The target is Homer protein homolog 1 from Protostomia.

Target sequence: MTKDCAKMGEQPIFTTKAHVFHIDPKTKRSWVPASSQAVNVSFFFDSTRNLYRIISVEGSKAVINSTITPNMTFTKTSQKFGQWSDIRANTVYGLGFASEPELNKLFDLSFKRDFKQK

Starting antibody Fv, numbered sequentially along each chain: VH: QVQLVQSGAEVKKPGASVKVSCKASGYTDDDDSISWVRQAPGQGIEWMGWIIFNLNALNYAQKVQGRVTMTTDRSTSTAYMDLRSLRSDDTAVYYCARMADDDFLFGSSSYNIDVWGQGTTVTVSS VL: DVVMTQSPLSLPVTLGQPASISCRSSQSLLTNDNDNNLNWFQQRPGQSPRRLIYKVSNRDSGVPDRFSGSGSGTDFTLKISRVEAEDVGFYYCMQSLNLKYTFGGGTKVEIK

A model of the two together, with the target as the first chain:
């Protein structure tokens, strides 16, 4: 239900392509693919809830549904890979990009944003 | 030029473990993957899994999941494959490879040619 | 999981004659970008495998133009237009959909 209602009528602020990973809940040290290929990853303002979100869907499955808060940090662990923790989702999301500029663009337009802007 | 050099042959008993190393020399991209495959005597090629060299992002083949651990050591540019609870049907030549798959992961490095290790023979016998 | 089936299993060929190897997948290999993630590998006797063809029909650097690939969806073909002595060995198709690799059973090419 939440995945289907996440972005009714809103356009994303920014969309990119990336491979989505979740941290392995058993080991907490290794990344396991969450998407089967590069998928759209979109940054939204949810006007209904007055929140920023990163959302990615593959078929009918939400591979990312993350409310982005000011206390979250996007960490670049390589030139093409970055991550953030989502306590509400009880996971760490990882994104693998085809290029460093694409990674930097997501970071600049989402996690560097003043979330109180509005 | 990238080269992959693997550790030497191993003879093991059933129930033991084996850890095969794969050292990369020459230029490597931090986001390159290393795949592990094996080839039993007179058989075809079976994929076991991949690991992204410097990220510890990985995916195991279902047939070996639970028995395999793939790791890297960034300080030595070496990937490892540890296979536990060995059985006689684990007897094979084990290869590491950097696959040149432009659409598979992250858009791959600046090289579009696969690179393979020389193979490591693992024999499991009583 | 995707199953890859090759035929024939053994292919004796006269030098200079064409060879054709078939590969069938249990599900379509088309991606969202309308590419097919189908590759062909060669393994010469006593050697490690090497990739010849990626995305159905694209030859890797240094692969002779006598090698060509075709097909779409679930049915794929590797052709050698004129078999040379150095072409002896095993040939494998391989799919890479869903961040997994699956090899076909292989085809042994030998000179008769």

All structures and binding outcomes described here are computed predictions, and none comes from an experiment.

The first step is VL N32F in CDR-L1, and its predicted effect is negative. The asparagine hydrogen-bonds to target Q37, whereas the phenylalanine variant cannot be placed reliably on the target. A bulky ring with no polar group probably suits this site poorly. The starting design remains the incumbent.

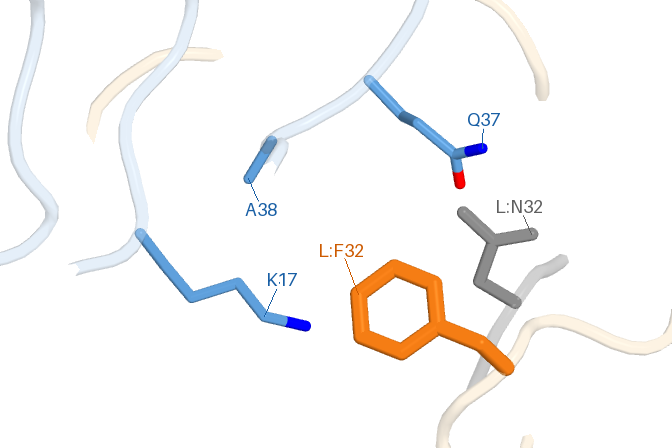
VL N32F is shown near target K17, Q37 and A38, with the old side chain in gray, the new one in orange and target residues in blue. Each close-up shows one of several predicted models, with close polar atoms joined by dashes; the text counts only contacts that most of the models share.

With VH F104I + VL N98K, in CDR-H3 and CDR-L3, predicted affinity is higher. VL N98 touches and hydrogen-bonds to target S36, and the longer lysine does both with loop residues S36 and Q37. VH F104 has a backbone hydrogen bond to target H19, which I104 only grazes. VL L97 gains contact with target Q37, while VH F106 trades target F21 and F81 for F97 and A98. The lysine's reach is a plausible benefit, although neither replacement is tested alone. Both enter the incumbent.

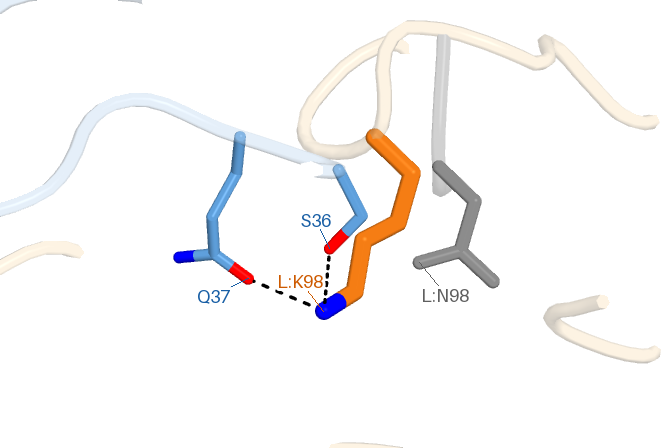
VL N98K is shown with target S36 and Q37.

VH L58F + VH F106R, in CDR-H2 and CDR-H3, is predicted to be tolerated, with no clear gain. VH F58 keeps the leucine's backbone pairing with target W31 and adds contact with S30 and V32. VH R106 retains target F97 and A98 but gives up K17, H19 and A38, and VH N56 loses its hydrogen bond to the target R29 backbone. Gains and losses may cancel, and the incumbent stands.

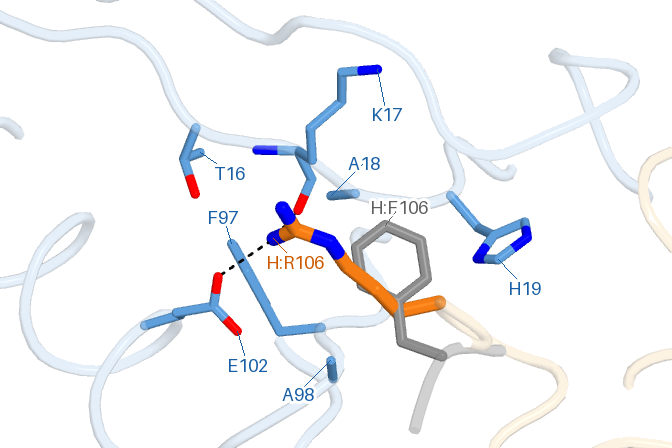
VH F106R is shown with target T16, K17, A18, H19, F97, A98 and E102.

VH G107S in CDR-H3 is predicted to destabilize the complex severely. The glycine makes only marginal contact with target A98, and the serine variant yields no dependable binding geometry. So slight a contact does not explain the loss. The replacement is dropped.

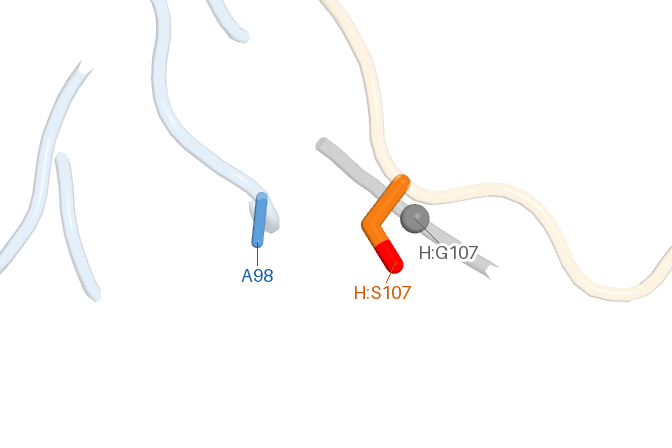
VH G107S is shown beside target A98.

VL N32S is predicted to be helpful. In the incumbent, the asparagine only brushes target K17, whereas the serine hydrogen-bonds to it. Taken with the phenylalanine result, this suggests that a small polar side chain fits this CDR-L1 position best. The serine is carried forward.

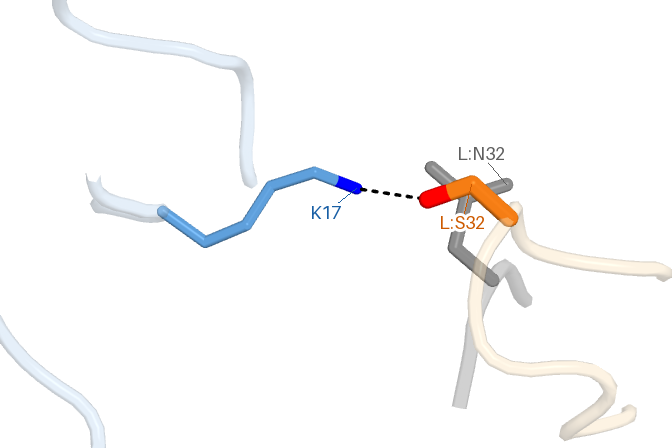
VL N32S is shown with target K17.

Predicted affinity is essentially unchanged by VH D102S + VH G107S, both in CDR-H3. Neither residue at VH 102 holds a lasting contact with the target, and VH 107 skims target K80 and A98 as either glycine or serine. The earlier penalty for G107S does not recur, so its effect appears to depend on the surrounding sequence. The incumbent is retained.

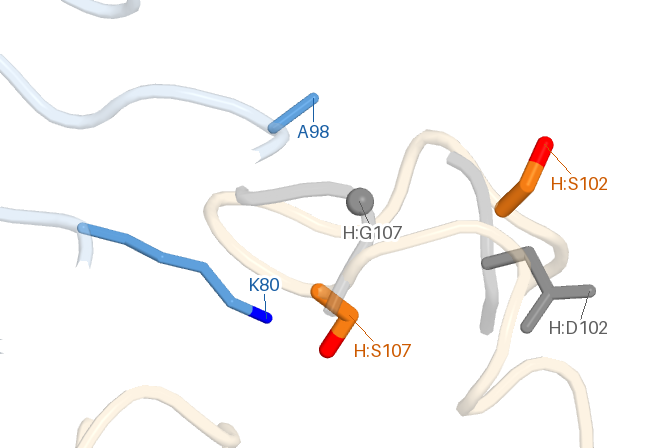
VH G107S and VH D102S are shown with target K80 and A98.

The next step, VH W50R + VH L105E in CDR-H2 and CDR-H3, is predicted to be harmful. VH W50 lies against target F21 and P33, while the arginine finds no stable partner. VH 105 exchanges contact with target H19 for a backbone hydrogen bond to K80. The binder shifts: VH N56 and L58 lose their backbone pairing with target W31, which VH L55 takes up, and VH N59 leaves target P33. New contacts from VH F106 to target H19 and S78 evidently do not compensate. Removing an aromatic ring from a nonpolar patch is a likely but unisolated cause, and neither replacement is kept.

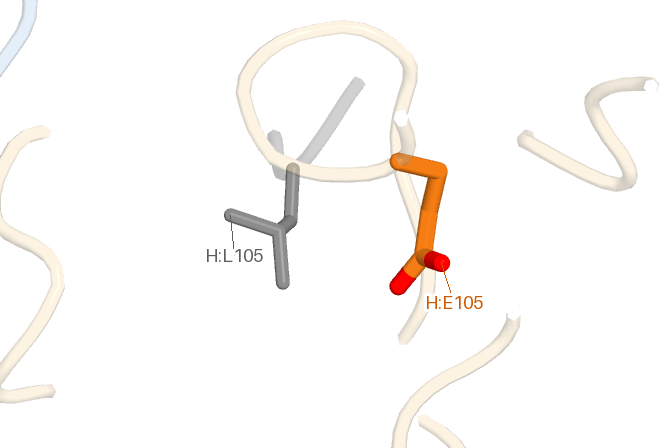
VH L105E is shown with the old binder superimposed on the new pose and no target residue near enough to draw.

VL S96T in CDR-L3 is predicted to be harmless but brings no benefit. Neither side chain engages the target consistently, so the added methyl group probably has little to act on. The incumbent keeps its serine.

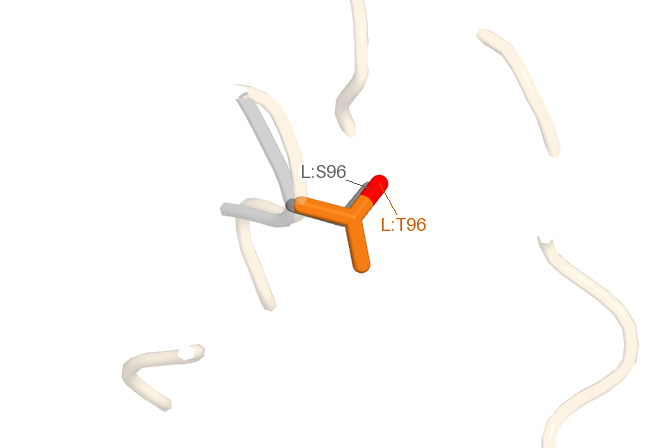
VL S96T is shown with no target residue within drawing range.

For the CDR-H3 combination VH L105R + VH G107S + VH I113R, the predicted effect is positive. VH 105 moves from contact with target H19 to the fringe of K80, VH S107 lightly touches target S78 and K80, and VH 113 has no steady contact before or after. The clearest gains are at VH F106, whose backbone now hydrogen-bonds to target S78 and to the K80 backbone. The VH D31 bond to target S78 and the VH W50 contact with target P33 are lost. The replacements may act together by reseating the loop, and all three join the incumbent.

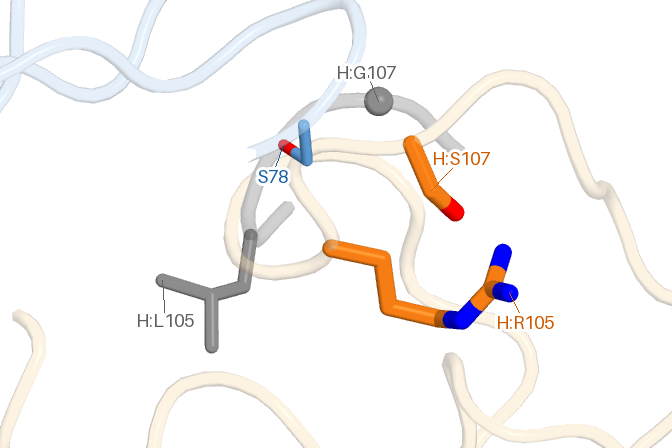
VH L105R and VH G107S are shown near target S78, with the old binder superimposed on the new pose.

Predicted affinity is much lower with VH N56S + VH S107T. In CDR-H2, VH N56 hydrogen-bonds to the target R29 backbone and to S30, rests against S30, and pairs its backbone with W31. The shorter serine keeps only the backbone pairing. VH T107 still grazes target K80 but no longer S78. The lost asparagine contacts are the more evident explanation, though the threonine may contribute. The pair is discarded.

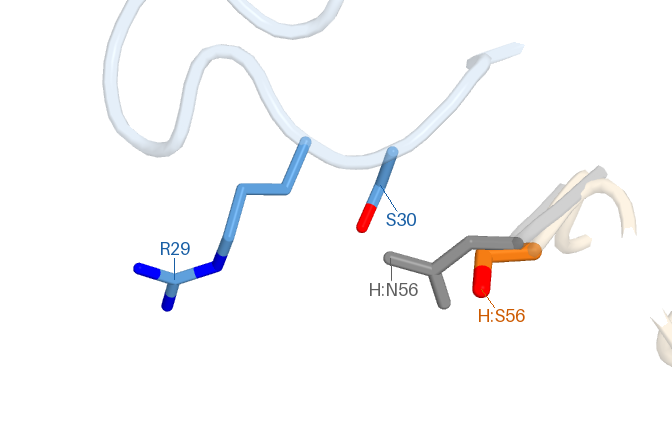
VH N56S is shown with target R29 and S30.

VH A57I + VH D102P + VL S96D is predicted to be highly damaging. VH A57 in CDR-H2 sits at the edge of target F21 and W31, and the other two positions make no persistent contact. The variant has no reliable placement to inspect. Crowding by isoleucine, a backbone constrained by proline or the added negative charge could each be responsible. The incumbent is unchanged.

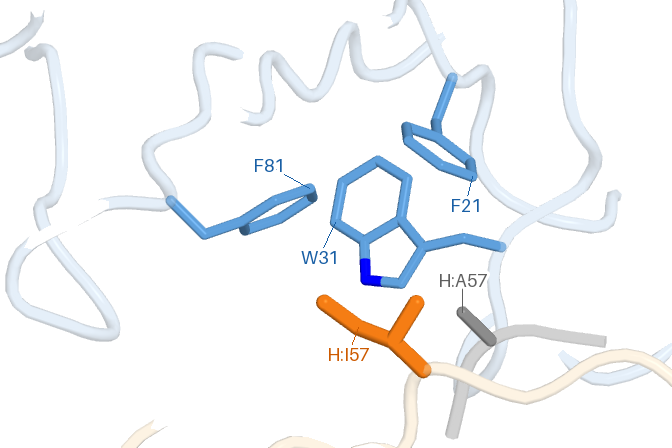
VH A57I is shown with target F21, W31 and F81.

VH L55I + VH D103E, in CDR-H2 and CDR-H3, is predicted to stabilize the complex. The isoleucine lies against target W31 and F81, as the leucine does. VH D103 scarcely reaches target H19, but E103 hydrogen-bonds to it through both backbone and side chain, plausibly helped by its extra methylene. VH S108 gains a backbone hydrogen bond to target Q79, while VH N56 loses its bond to target S30. This variant becomes the incumbent.

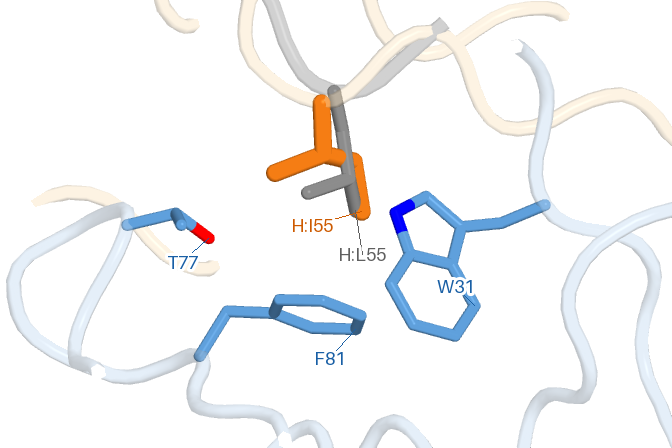
VH L55I is shown with target W31, T77 and F81.

The reversion VH I55L has a neutral predicted effect. Leucine keeps target F81 but not W31, and the contacts of VH A57 with target F21 and of VL S32 with target K17 lapse. Since either aliphatic residue serves, VH D103E probably accounts for most of the preceding gain. Isoleucine stays in the incumbent.

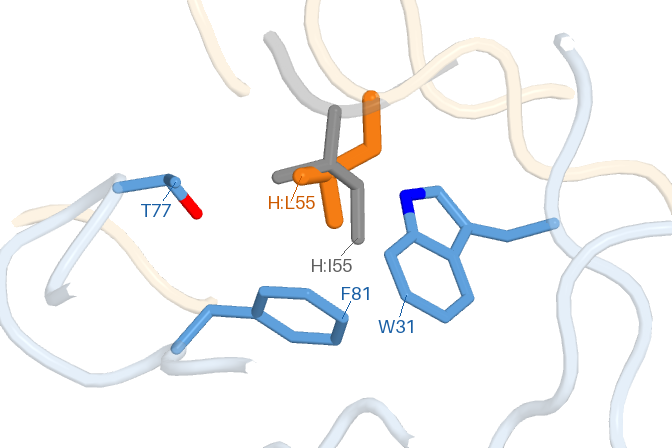
VH I55L is shown with target W31, T77 and F81.

The predicted effect of VH N56P + VH E103Y is strongly negative. VH P56 preserves contact with target S30 and backbone pairing with W31, but has no side-chain amide to bond to the R29 backbone. VH Y103 loses the glutamate's hydrogen bonds to target H19 and only skims it. Both replacements remove polar contacts, so their shares of the loss cannot be separated. Neither is adopted.

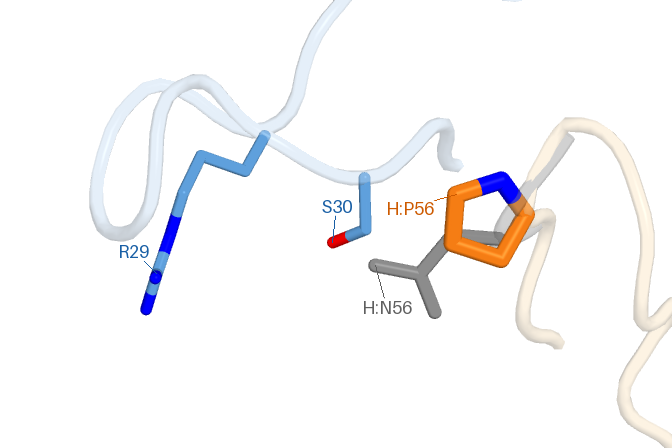
VH N56P is shown with target R29 and S30.

VH L58A lowers predicted affinity. The leucine rests on target S30 and pairs its backbone with W31, whereas the alanine has only faint contact with W31 and P33. Also lost are the contacts of VH N56 with target R29, VH W50 with target F21 and VH R105 with target K80. VH I55 gains target F21 and VL L99 gains target S36, apparently without making up the difference. A large side chain may help hold CDR-H2 against the target strand, consistent with the tolerated phenylalanine variant. The incumbent keeps leucine.

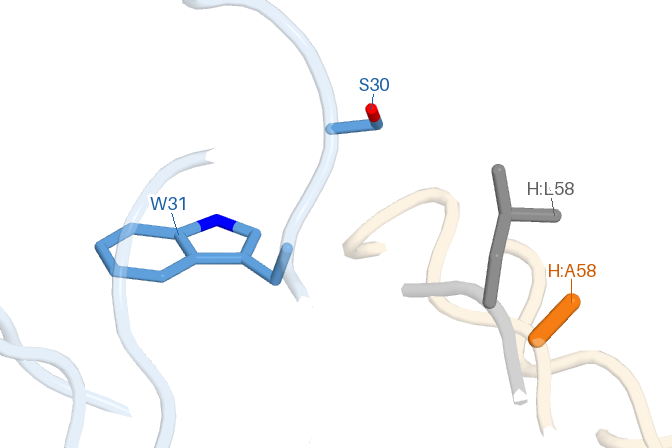
VH L58A is shown with target S30 and W31.

VH L58E + VH S108R + VL L97V is predicted to destabilize the complex markedly. VH E58 keeps the pairing with target W31 and hydrogen-bonds to S30, but places its negative charge near target D24, where repulsion is likely. VH R108 loses the backbone bond to target Q79, and the shorter VL V97 in CDR-L3 only brushes target S36 and Q37, where leucine lies firmly against Q37. VH R105 gains contact with target A98, but hydrogen bonds from VH N56, E103 and F106 to target R29, H19 and S78, respectively, disappear. No single replacement can be blamed, and none is kept.

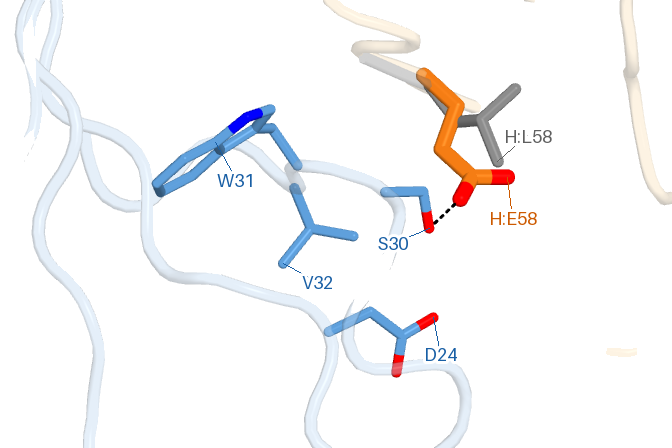
VH L58E is shown with target D24, S30, W31 and V32.

The best design overall carries VH L55I + D103E + F104I + L105R + G107S + I113R and VL N32S + N98K. Its predicted affinity is far higher than that of the starting design, and its interface is modelled with confidence.

Final design: VH: QVQLVQSGAEVKKPGASVKVSCKASGYTDDDDSISWVRQAPGQGIEWMGWIIFNINALNYAQKVQGRVTMTTDRSTSTAYMDLRSLRSDDTAVYYCARMADDEIRFSSSSYNRDVWGQGTTVTVSS VL: DVVMTQSPLSLPVTLGQPASISCRSSQSLLTSDNDNNLNWFQQRPGQSPRRLIYKVSNRDSGVPDRFSGSGSGTDFTLKISRVEAEDVGFYYCMQSLKLKYTFGGGTKVEIK

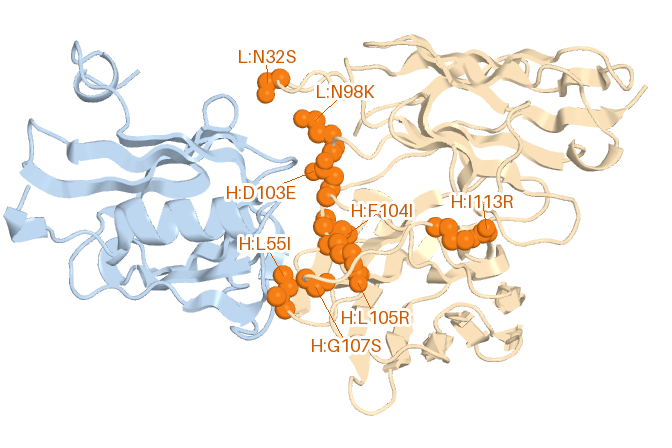
The final complex is shown with the target in pale blue, the binder in pale orange and side chains that differ from the start as orange spheres.

The predictions favor a binder that pairs CDR-H2 with the backbone of target W31 and covers the nonpolar surface of target F21, W31, P33 and F81. In this design that means tryptophan at VH 50, isoleucine or leucine at VH 55, alanine at VH 57 and a large hydrophobic residue at VH 58, with asparagine at VH 56 reaching the target R29 backbone. In CDR-H3 they favor glutamate at VH 103 for target H19, and a loop whose backbone bonds to target S78, Q79 and K80 through VH R105, F106 and S108. The ring of VH F106 lies among target H19, F21, F81 and G96, although an arginine variant is tolerated earlier in the series. On VL they favor a small polar residue at 32 for target K17, and L97, K98 and L99 along target S36 and Q37.

The predictions disfavor phenylalanine at VL 32 and alanine at VH 58. On the weaker evidence of combined replacements, they also argue against arginine at VH 50, loss of the VH 56 amide, bulk at VH 57, tyrosine at VH 103 and an acidic residue near target D24. Serine at VH 107 appears in harmful, neutral and helpful variants, so it is best judged together with the sequence around it.